# Substitutions in a nanobody against a cyclophilin-like domain

The starting design is a nanobody modelled against a cyclophilin-like domain-containing protein, which it meets with both its CDR loops and its framework. Every structure and binding outcome here is computed, and none comes from an experiment.

Target sequence: METLNPPKLRISMGAQVLTATLYDNAAARDFAALLPLTLSLQDYAGTEKISDLPARLSTQGAPTGHTPAAGDLAYYAPWGNLALFYRPFRHSAGLVVLGKLEGDVEVFRAAGPVMVKLELLP

Starting nanobody: EVQLVESGGRLVRTGGSLRLSCAASGLTSSDYYMSWFRQAPGKEREVVADIKWDSGKIWHADFVKGRFTISRDNAKNTVYLQMNSLKPEDTAVYYCARGGRGASTYYDHWGQGTQVTVSS

Backbone model:
């Protein structure tokens, strides 16, 4: 009997690589189905990097909001964007957590856009 | 200054229909989102629908899909929420909000809200 393994993804920005583990929810499954993606992440609020996604994700079954912590990989349903938190942020209605980053998220604190490639790991 | 004024909330029966309006003033660009949120007593505020003003792209939360429709009238700077097949669980204060690009929050302008009550 095969053991269920949570999906993992690689996030590459130049030579730097982080991984993330996706949760088992509808939004995370829809997100995984969009991969691989190359995104230009832009700084927002000094707490997160964001980019629009090419498709909206289902939020079925999700809590109405979330209070982000550093390392959260999330989807902001009202705007349809991926949000990668490197700092905590206030409770936000419509924010759905997709997974958790593994590694040093401080690399995302640098000002200005950063190009990342996101892909599922086998 | 941006001001948002909701109207149209009232008591309606289960299965009924209602149209909410949000009149916006003080807008200086078209690169923003207009959204409807709702908050029932004792519950967290939740997003219902939004529209990106410049493109007209719309989105609806799954729990209202097929029943509610967001729309806009550019000439009147007004956003609407058409609510059909209303259920008691739709009872809430409905808020119009503008999605700003400000550093401190996703939505930087909110209306005062309009009460919708759906009776069984």
């Amino acid at each position: 009997m095969e053991t269920l393994n949570p999906p993992k993804l690689r996030i590459s920005m130049g030579a730097q690589v982080l991984t993330a583990t996706l949760y088992d929810n509808a939004a995370a499954r829809d997100f995984a189905a969009l991969l691989p993606l190359t995104l230009s992440l832009q700084d927002y609020a000094g707490t997160e990097k964001i980019s629009d996604l090419p498709a909206r994700l289902s939020t079925q079954g999700a809590p109405t909001g979330h209070t982000p912590a550093a390392g959260d990989l999330a989807y902001y349903a009202p705007w349809g964007n991926l949000a990668l938190f490197y700092r905590p942020f206030r409770h936000s209605a419509g924010l759905v957590v997709l997974g958790k980053l593994e590694g040093d998220v401080e690399v995302f604190r640098a000002a200005g856009p950063v190009m990342v490639k996101l892909e599922l790991l086998p | 200054e941006v001001q948002l004024v909701e109207s149209g909330g009232r008591l309606v029966r289960t299965g009924g229909s209602l149209r909410l309006s949000c009149a916006a003033s003080g807008l200086t660009s078209s690169d923003y989102y207009m959204s409807w949120f709702r908050q029932a007593p004792g519950k967290e505020r939740e997003v219902v629908a939004d529209i990106k003003w410049d493109s007209g792209k719309i989105w609806h939360a799954d729990f209202v899909k097929g029943r509610f429709t967001i729309s806009r009238d550019n000439a009147k700077n007004t956003v609407y929420l058409q609510m059909n097949s209303l259920k008691p669980e739709d009872t809430a204060v409905y808020y119009c909000a503008r999605g700003g690009r400000g550093a401190s929050t996703y939505y930087d302008h909110w209306g005062q809200g309009t009460q919708v009550t759906v009776s069984s």

Residues are numbered sequentially along each chain, not by an antibody scheme. The binder's Tyr33, Val47, Asp50, Trp59 and Tyr107 surround the target loop bearing Pro78 and Trp79, while its Tyr106 lies among target aromatic rings. Framework residues Glu44 and Asp62 add hydrogen bonds. Each candidate is compared with the parent sequence, the best design so far.

## 1. Tyr107 to Phe

In CDR3, Tyr107 rests against the target's Tyr76 and Pro78 and hydrogen-bonds to its Trp79. How does Tyr107 to Phe look for binding?

Poor; predicted binding deteriorates, and the parent stays. The candidate has no reliable modelled position, but Phe lacks only the hydroxyl, which suggests that the hydrogen bond matters.

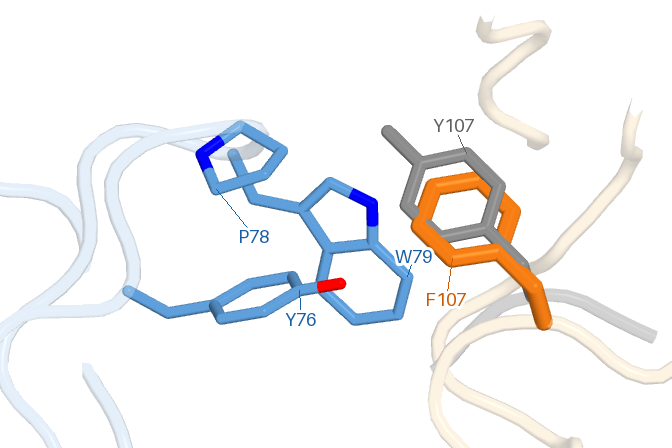
Tyr107 to Phe beside Tyr76, Pro78 and Trp79, with the old side chain gray, the new one orange and target residues blue. Here and below, any dashes link polar atoms that lie close in one sampled model; the text follows the consensus of the predictions, so the two can differ.

## 2. Tyr106 to Trp

CDR3's Tyr106 nestles among the target's Tyr44, Tyr76, Trp79, Phe89 and Ser92 and hydrogen-bonds to its Glu48. Should I prioritize Tyr106 to Trp when choosing which binders to make?

No, deprioritize it; predicted binding falls sharply, so Tyr stays. The new contacts are uncertain, but the larger indole may fit this pocket badly and cannot place a hydroxyl beside Glu48.

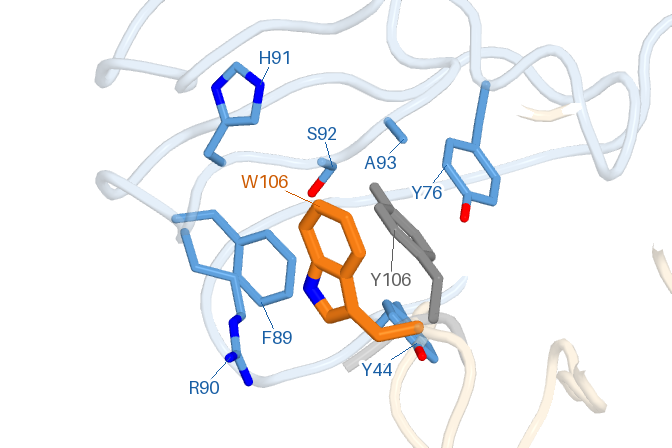
Tyr106 to Trp, overlaid on the parent's pose near target Tyr44, Tyr76, Phe89 and Ser92.

## 3. Tyr106 to Gly

Could Tyr106 to Gly, which removes the side chain from that aromatic pocket, boost affinity for the target?

No, it is predicted to reduce binding greatly and is dropped. No dependable arrangement emerges. Gly presumably leaves the pocket empty, deprives the target's Glu48 of a partner and loosens CDR3.

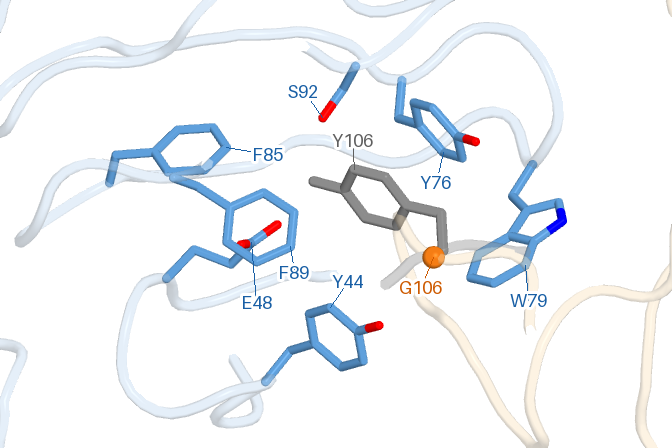
Tyr106 to Gly among target Tyr44, Glu48, Tyr76, Trp79 and Phe89.

## 4. Ile58 to Ala

Ile58, in CDR2, makes no lasting contact with the target. How does Ile58 to Ala look?

Unfavorable; computed binding weakens, and Ile is retained. Contacts do not explain this, and the candidate's placement is uncertain. Ile58 may support the stretch of the binder that presents Trp59.

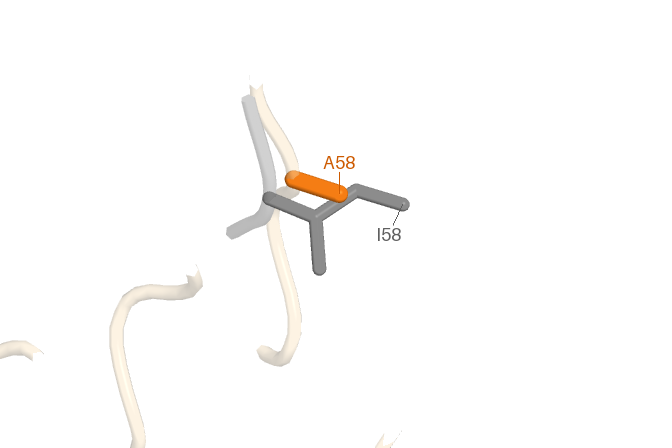
Ile58 to Ala, with no target residue near enough to be drawn.

## 5. Tyr106 to Val

The binder's Tyr106 reaches past target aromatic rings to Glu48. Does Tyr106 to Val deserve priority?

No; predicted binding falls, and the parent is kept. The model cannot place this candidate with confidence. Val is hydrophobic, but probably too short to replace the ring, and its side chain cannot hydrogen-bond.

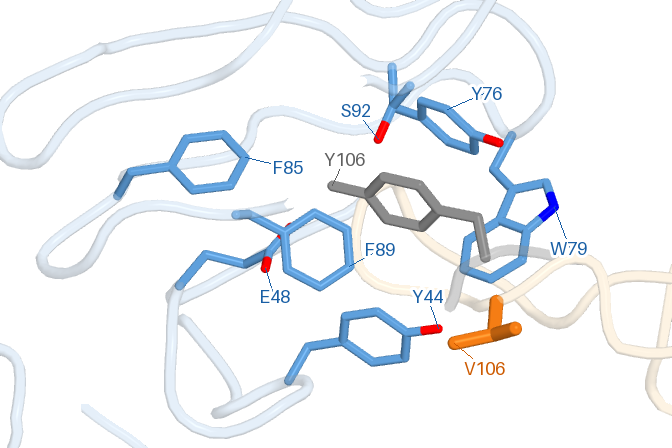
Tyr106 to Val, overlaid on the parent's pose near target Tyr44, Glu48, Tyr76 and Trp79.

## 6. Tyr106 to Phe

Could Tyr106 to Phe, keeping the ring that meets the target's aromatics but not the hydroxyl that meets its Glu48, boost binding?

No, binding is expected to drop, so Tyr remains. Although the new geometry is unresolved, this substitution isolates the hydroxyl and suggests that a ring alone does not satisfy the pocket.

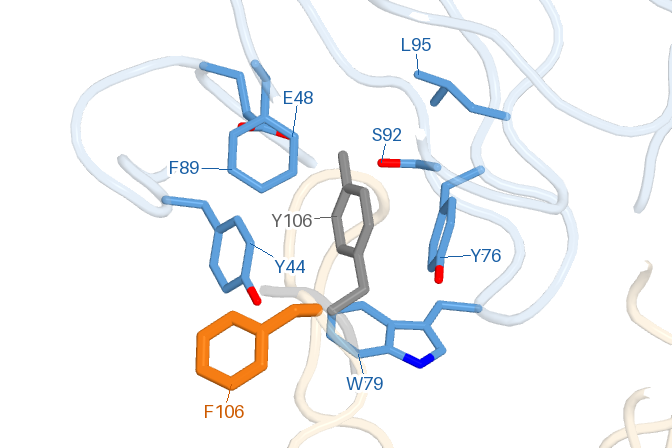
Tyr106 to Phe, overlaid on the parent's pose near target Glu48, Tyr76, Trp79 and Phe89.

## 7. Gly102 to Ser

Gly102 sits in CDR3 without consistently touching the target. How does Gly102 to Ser look for binding?

Very poor; modelled binding deteriorates sharply, and Gly stays. There are no trustworthy contacts to explain it. The loop may need a backbone turn that favors Gly, or may lack room for a side chain.

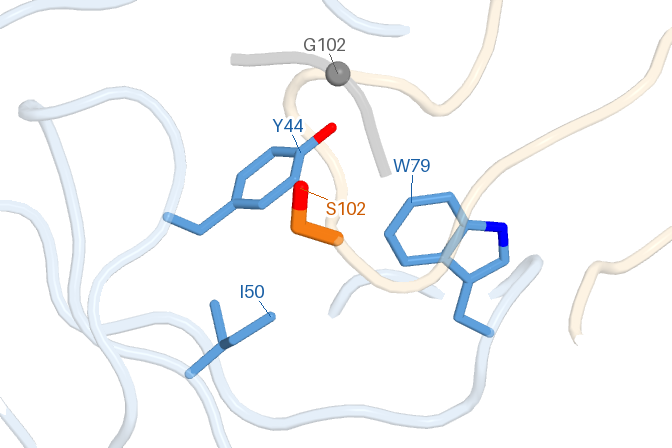
Gly102 to Ser, overlaid on the parent's pose near target Tyr44, Ile50 and Trp79.

## 8. Ser104 to Ala

CDR3's Ser104 only grazes the target's Phe89 and Arg90. Should I prioritize Ser104 to Ala?

No, set it aside; predicted binding falls. The complex is not reliably modelled, and the cause is unclear. Ala may give up a useful polar group without adding enough nonpolar surface in return.

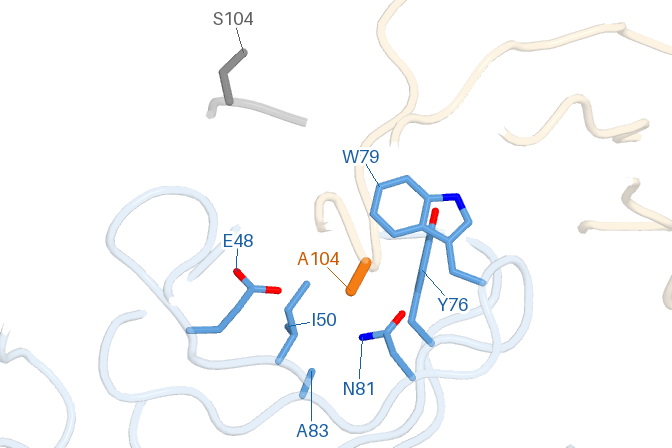
Ser104 to Ala, overlaid on the parent's pose, with target Glu48, Ile50, Tyr76 and Trp79.

## 9. Trp59 to Phe

In CDR2, Trp59 lies against the target's Arg56, Ala77 and Pro78. Could Trp59 to Phe boost affinity?

No, computed binding drops steeply, and Trp is kept. Where Phe would sit is uncertain. A broad indole suits packing against proline and arginine, and the smaller ring probably cannot span this patch.

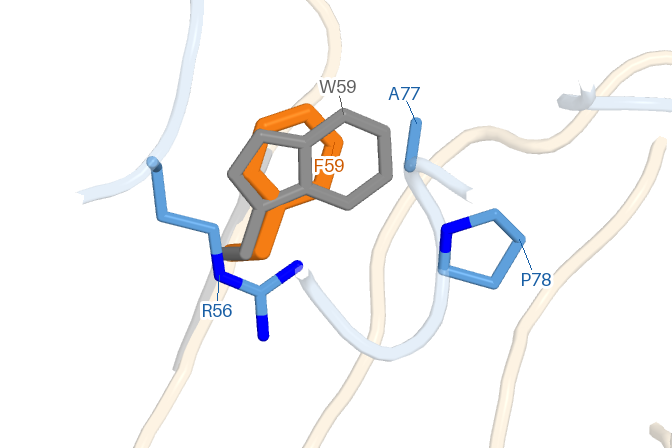
Trp59 to Phe, overlaid on the parent's pose near target Arg56, Ala77 and Pro78.

## 10. Ser104 to Ile

How does Ser104 to Ile look, at the CDR3 position that brushes the target's Phe89 and Arg90?

Promising: predicted binding improves, and Ile104 joins the parent sequence. It lightly touches the target's Ala45 and Phe89, too little to explain the gain with certainty. Since Ala fares worse than Ser, Ile's greater bulk or its branching may be what helps.

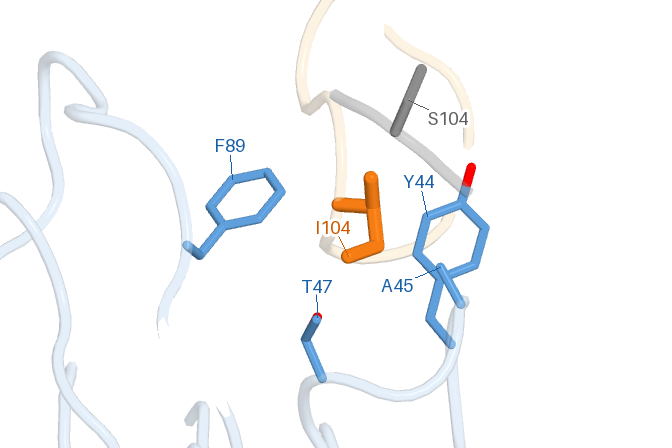
Ser104 to Ile near target Tyr44, Ala45 and Phe89, with the old binder overlaid on the new pose.

## 11. Ala103 to Ser

Next door in CDR3, Ala103 makes glancing contact with the target's Tyr44. Should I put Ala103 to Ser among the binders to make?

Yes, prioritize it; predicted binding rises greatly, and Ser103 is carried forward with Ile104. Its backbone now hydrogen-bonds to Tyr44, while the binder's Tyr107 loses its packing against the target's Tyr76 in this model. Because the new bond uses the backbone, the hydroxyl may act indirectly, by favoring a suitable loop shape.

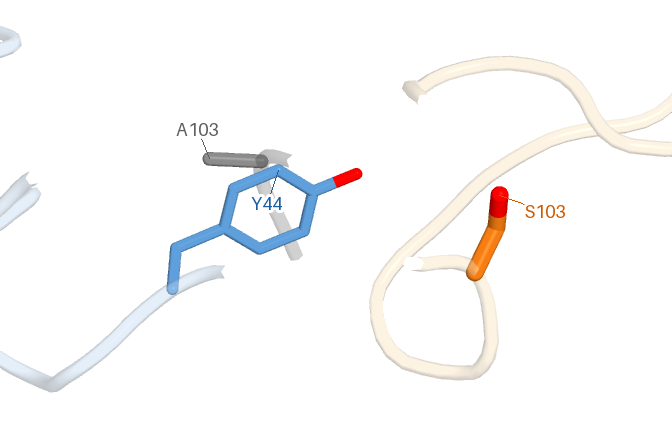
Ala103 to Ser beside target Tyr44, with the old binder overlaid on the new pose.

## 12. Gly100 to Asn

Gly100, also in CDR3, skims the target's Tyr44 and Trp79. Could Gly100 to Asn boost binding?

Yes, it is predicted to, and Asn100 enters the parent sequence. The same faint contacts remain, so they do not explain the gain; Asn may restrict a flexible backbone. Elsewhere, the binder's Lys57 comes close to the target's Arg56, a potentially repulsive pairing of positive charges.

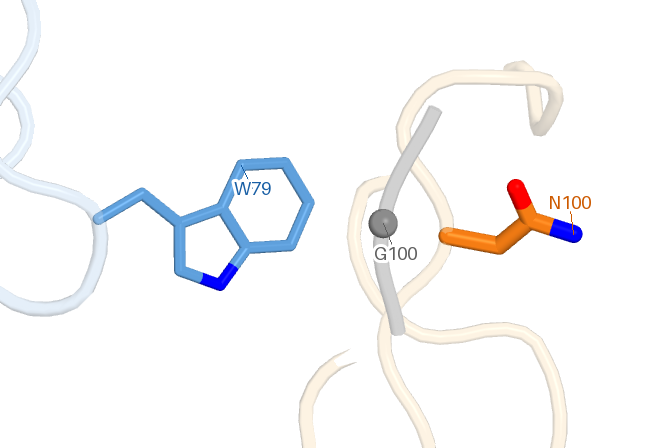
Gly100 to Asn beside target Trp79.

## 13. Tyr33 to Val

In CDR1, Tyr33 leans on the target's Trp79. How does Tyr33 to Val look for binding?

Very poor; predicted binding weakens greatly, and the parent stands. The candidate finds no convincing position. Val is probably too short to cover Trp79 as an aromatic ring does.

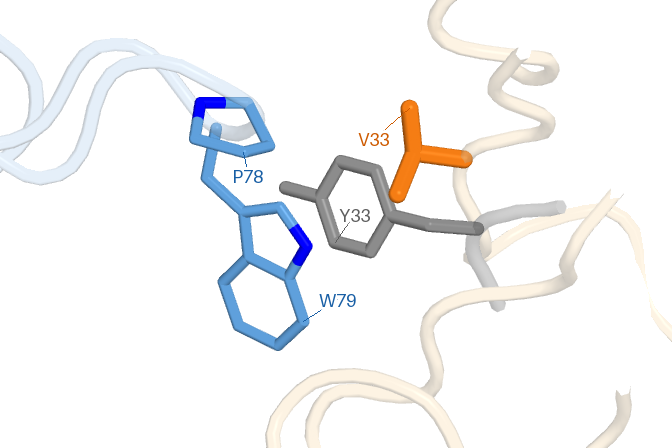
Tyr33 to Val beside target Pro78 and Trp79.

## 14. Tyr106 to Ile

In the current parent, Tyr106 fills its aromatic pocket, touches the target's Ser92, and hydrogen-bonds to target Glu48 by its side chain and Tyr44 by its backbone. Should I prioritize Tyr106 to Ile?

No; computed binding falls sharply, so Tyr stays. Ile keeps the backbone bond and still meets the target's Tyr44, Tyr76, Trp79 and Phe89, but loses Glu48 and Ser92. Hydrophobic contact alone seems insufficient, as the Phe candidate also suggests.

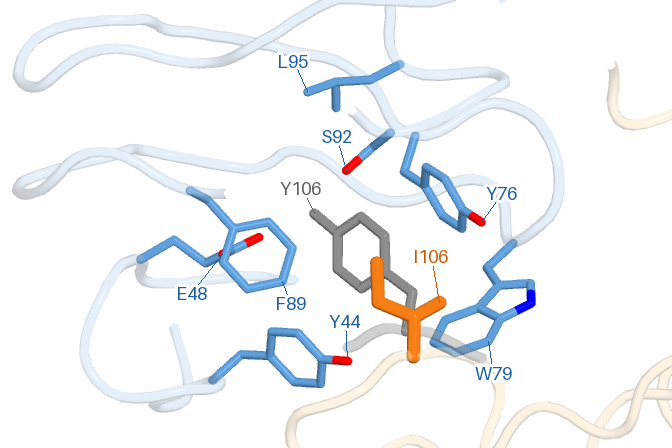
Tyr106 to Ile among target Tyr44, Glu48, Tyr76, Trp79, Phe89 and Ser92.

## 15. Tyr106 to Gly

With Asn100, Ser103 and Ile104 in the binder, could Tyr106 to Gly boost affinity, given that it removes the side chain contacting the target's aromatics and Glu48?

No, it is predicted to reduce binding greatly and is not kept. At this position only the backbone bond to the target's Tyr44 survives, and the binder's Arg101 also loses its hydrogen bond to the target's Asn81. The altered loop apparently cannot make up for an empty pocket.

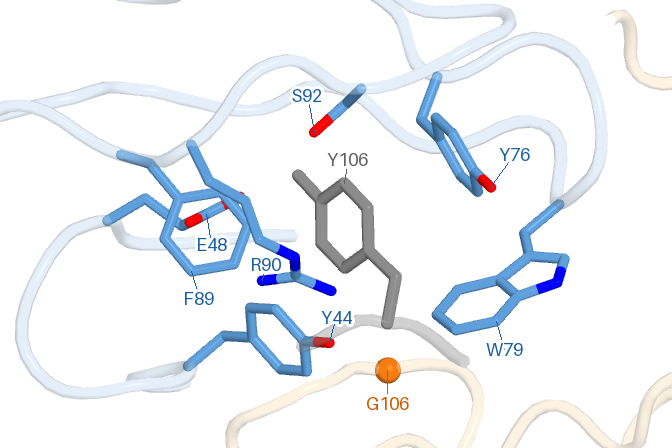
Tyr106 to Gly among target Tyr44, Glu48, Tyr76, Trp79 and Phe89.

## The best design and what the target favors

The best design carries Gly100 to Asn, Ala103 to Ser and Ser104 to Ile. Its predicted binding is far better than the start's, and its interface is modelled with confidence.

Final nanobody: EVQLVESGGRLVRTGGSLRLSCAASGLTSSDYYMSWFRQAPGKEREVVADIKWDSGKIWHADFVKGRFTISRDNAKNTVYLQMNSLKPEDTAVYYCARGNRGSITYYDHWGQGTQVTVSS

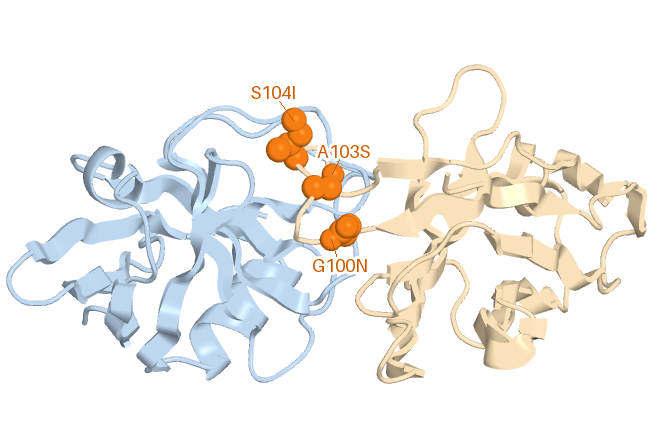
The whole final complex, with the target pale blue, the binder pale orange and side chains that differ from the start as orange spheres.

The predictions favor aromatic side chains around the target's Pro78 and Trp79: Tyr at binder position 33, Trp at 59, and Tyr with its hydroxyl at 106 and 107. Tyr106 pairs ring packing with a hydrogen bond to the target's Glu48, and no replacement tried matches it.

Elsewhere in CDR3, they favor Asn100, Gly102, Ser103 and Ile104, perhaps largely for loop shape. In the final model, the binder's Arg101 lies against the target's Tyr44, Ile50 and Trp79, forming a salt bridge with Asp52 and a hydrogen bond to Asn81. The framework adds nonpolar contact through Phe37 and Val47 and hydrogen bonds through Glu44 and Asp62, though no candidate tests these or Arg101.

The predictions argue against shrinking the interface aromatics tested, removing the hydroxyl at 106 or 107, or enlarging 106 to Trp. They also disfavor Ser at 102 and Ala at 58 or 104, so a position with little target contact is not necessarily free to change.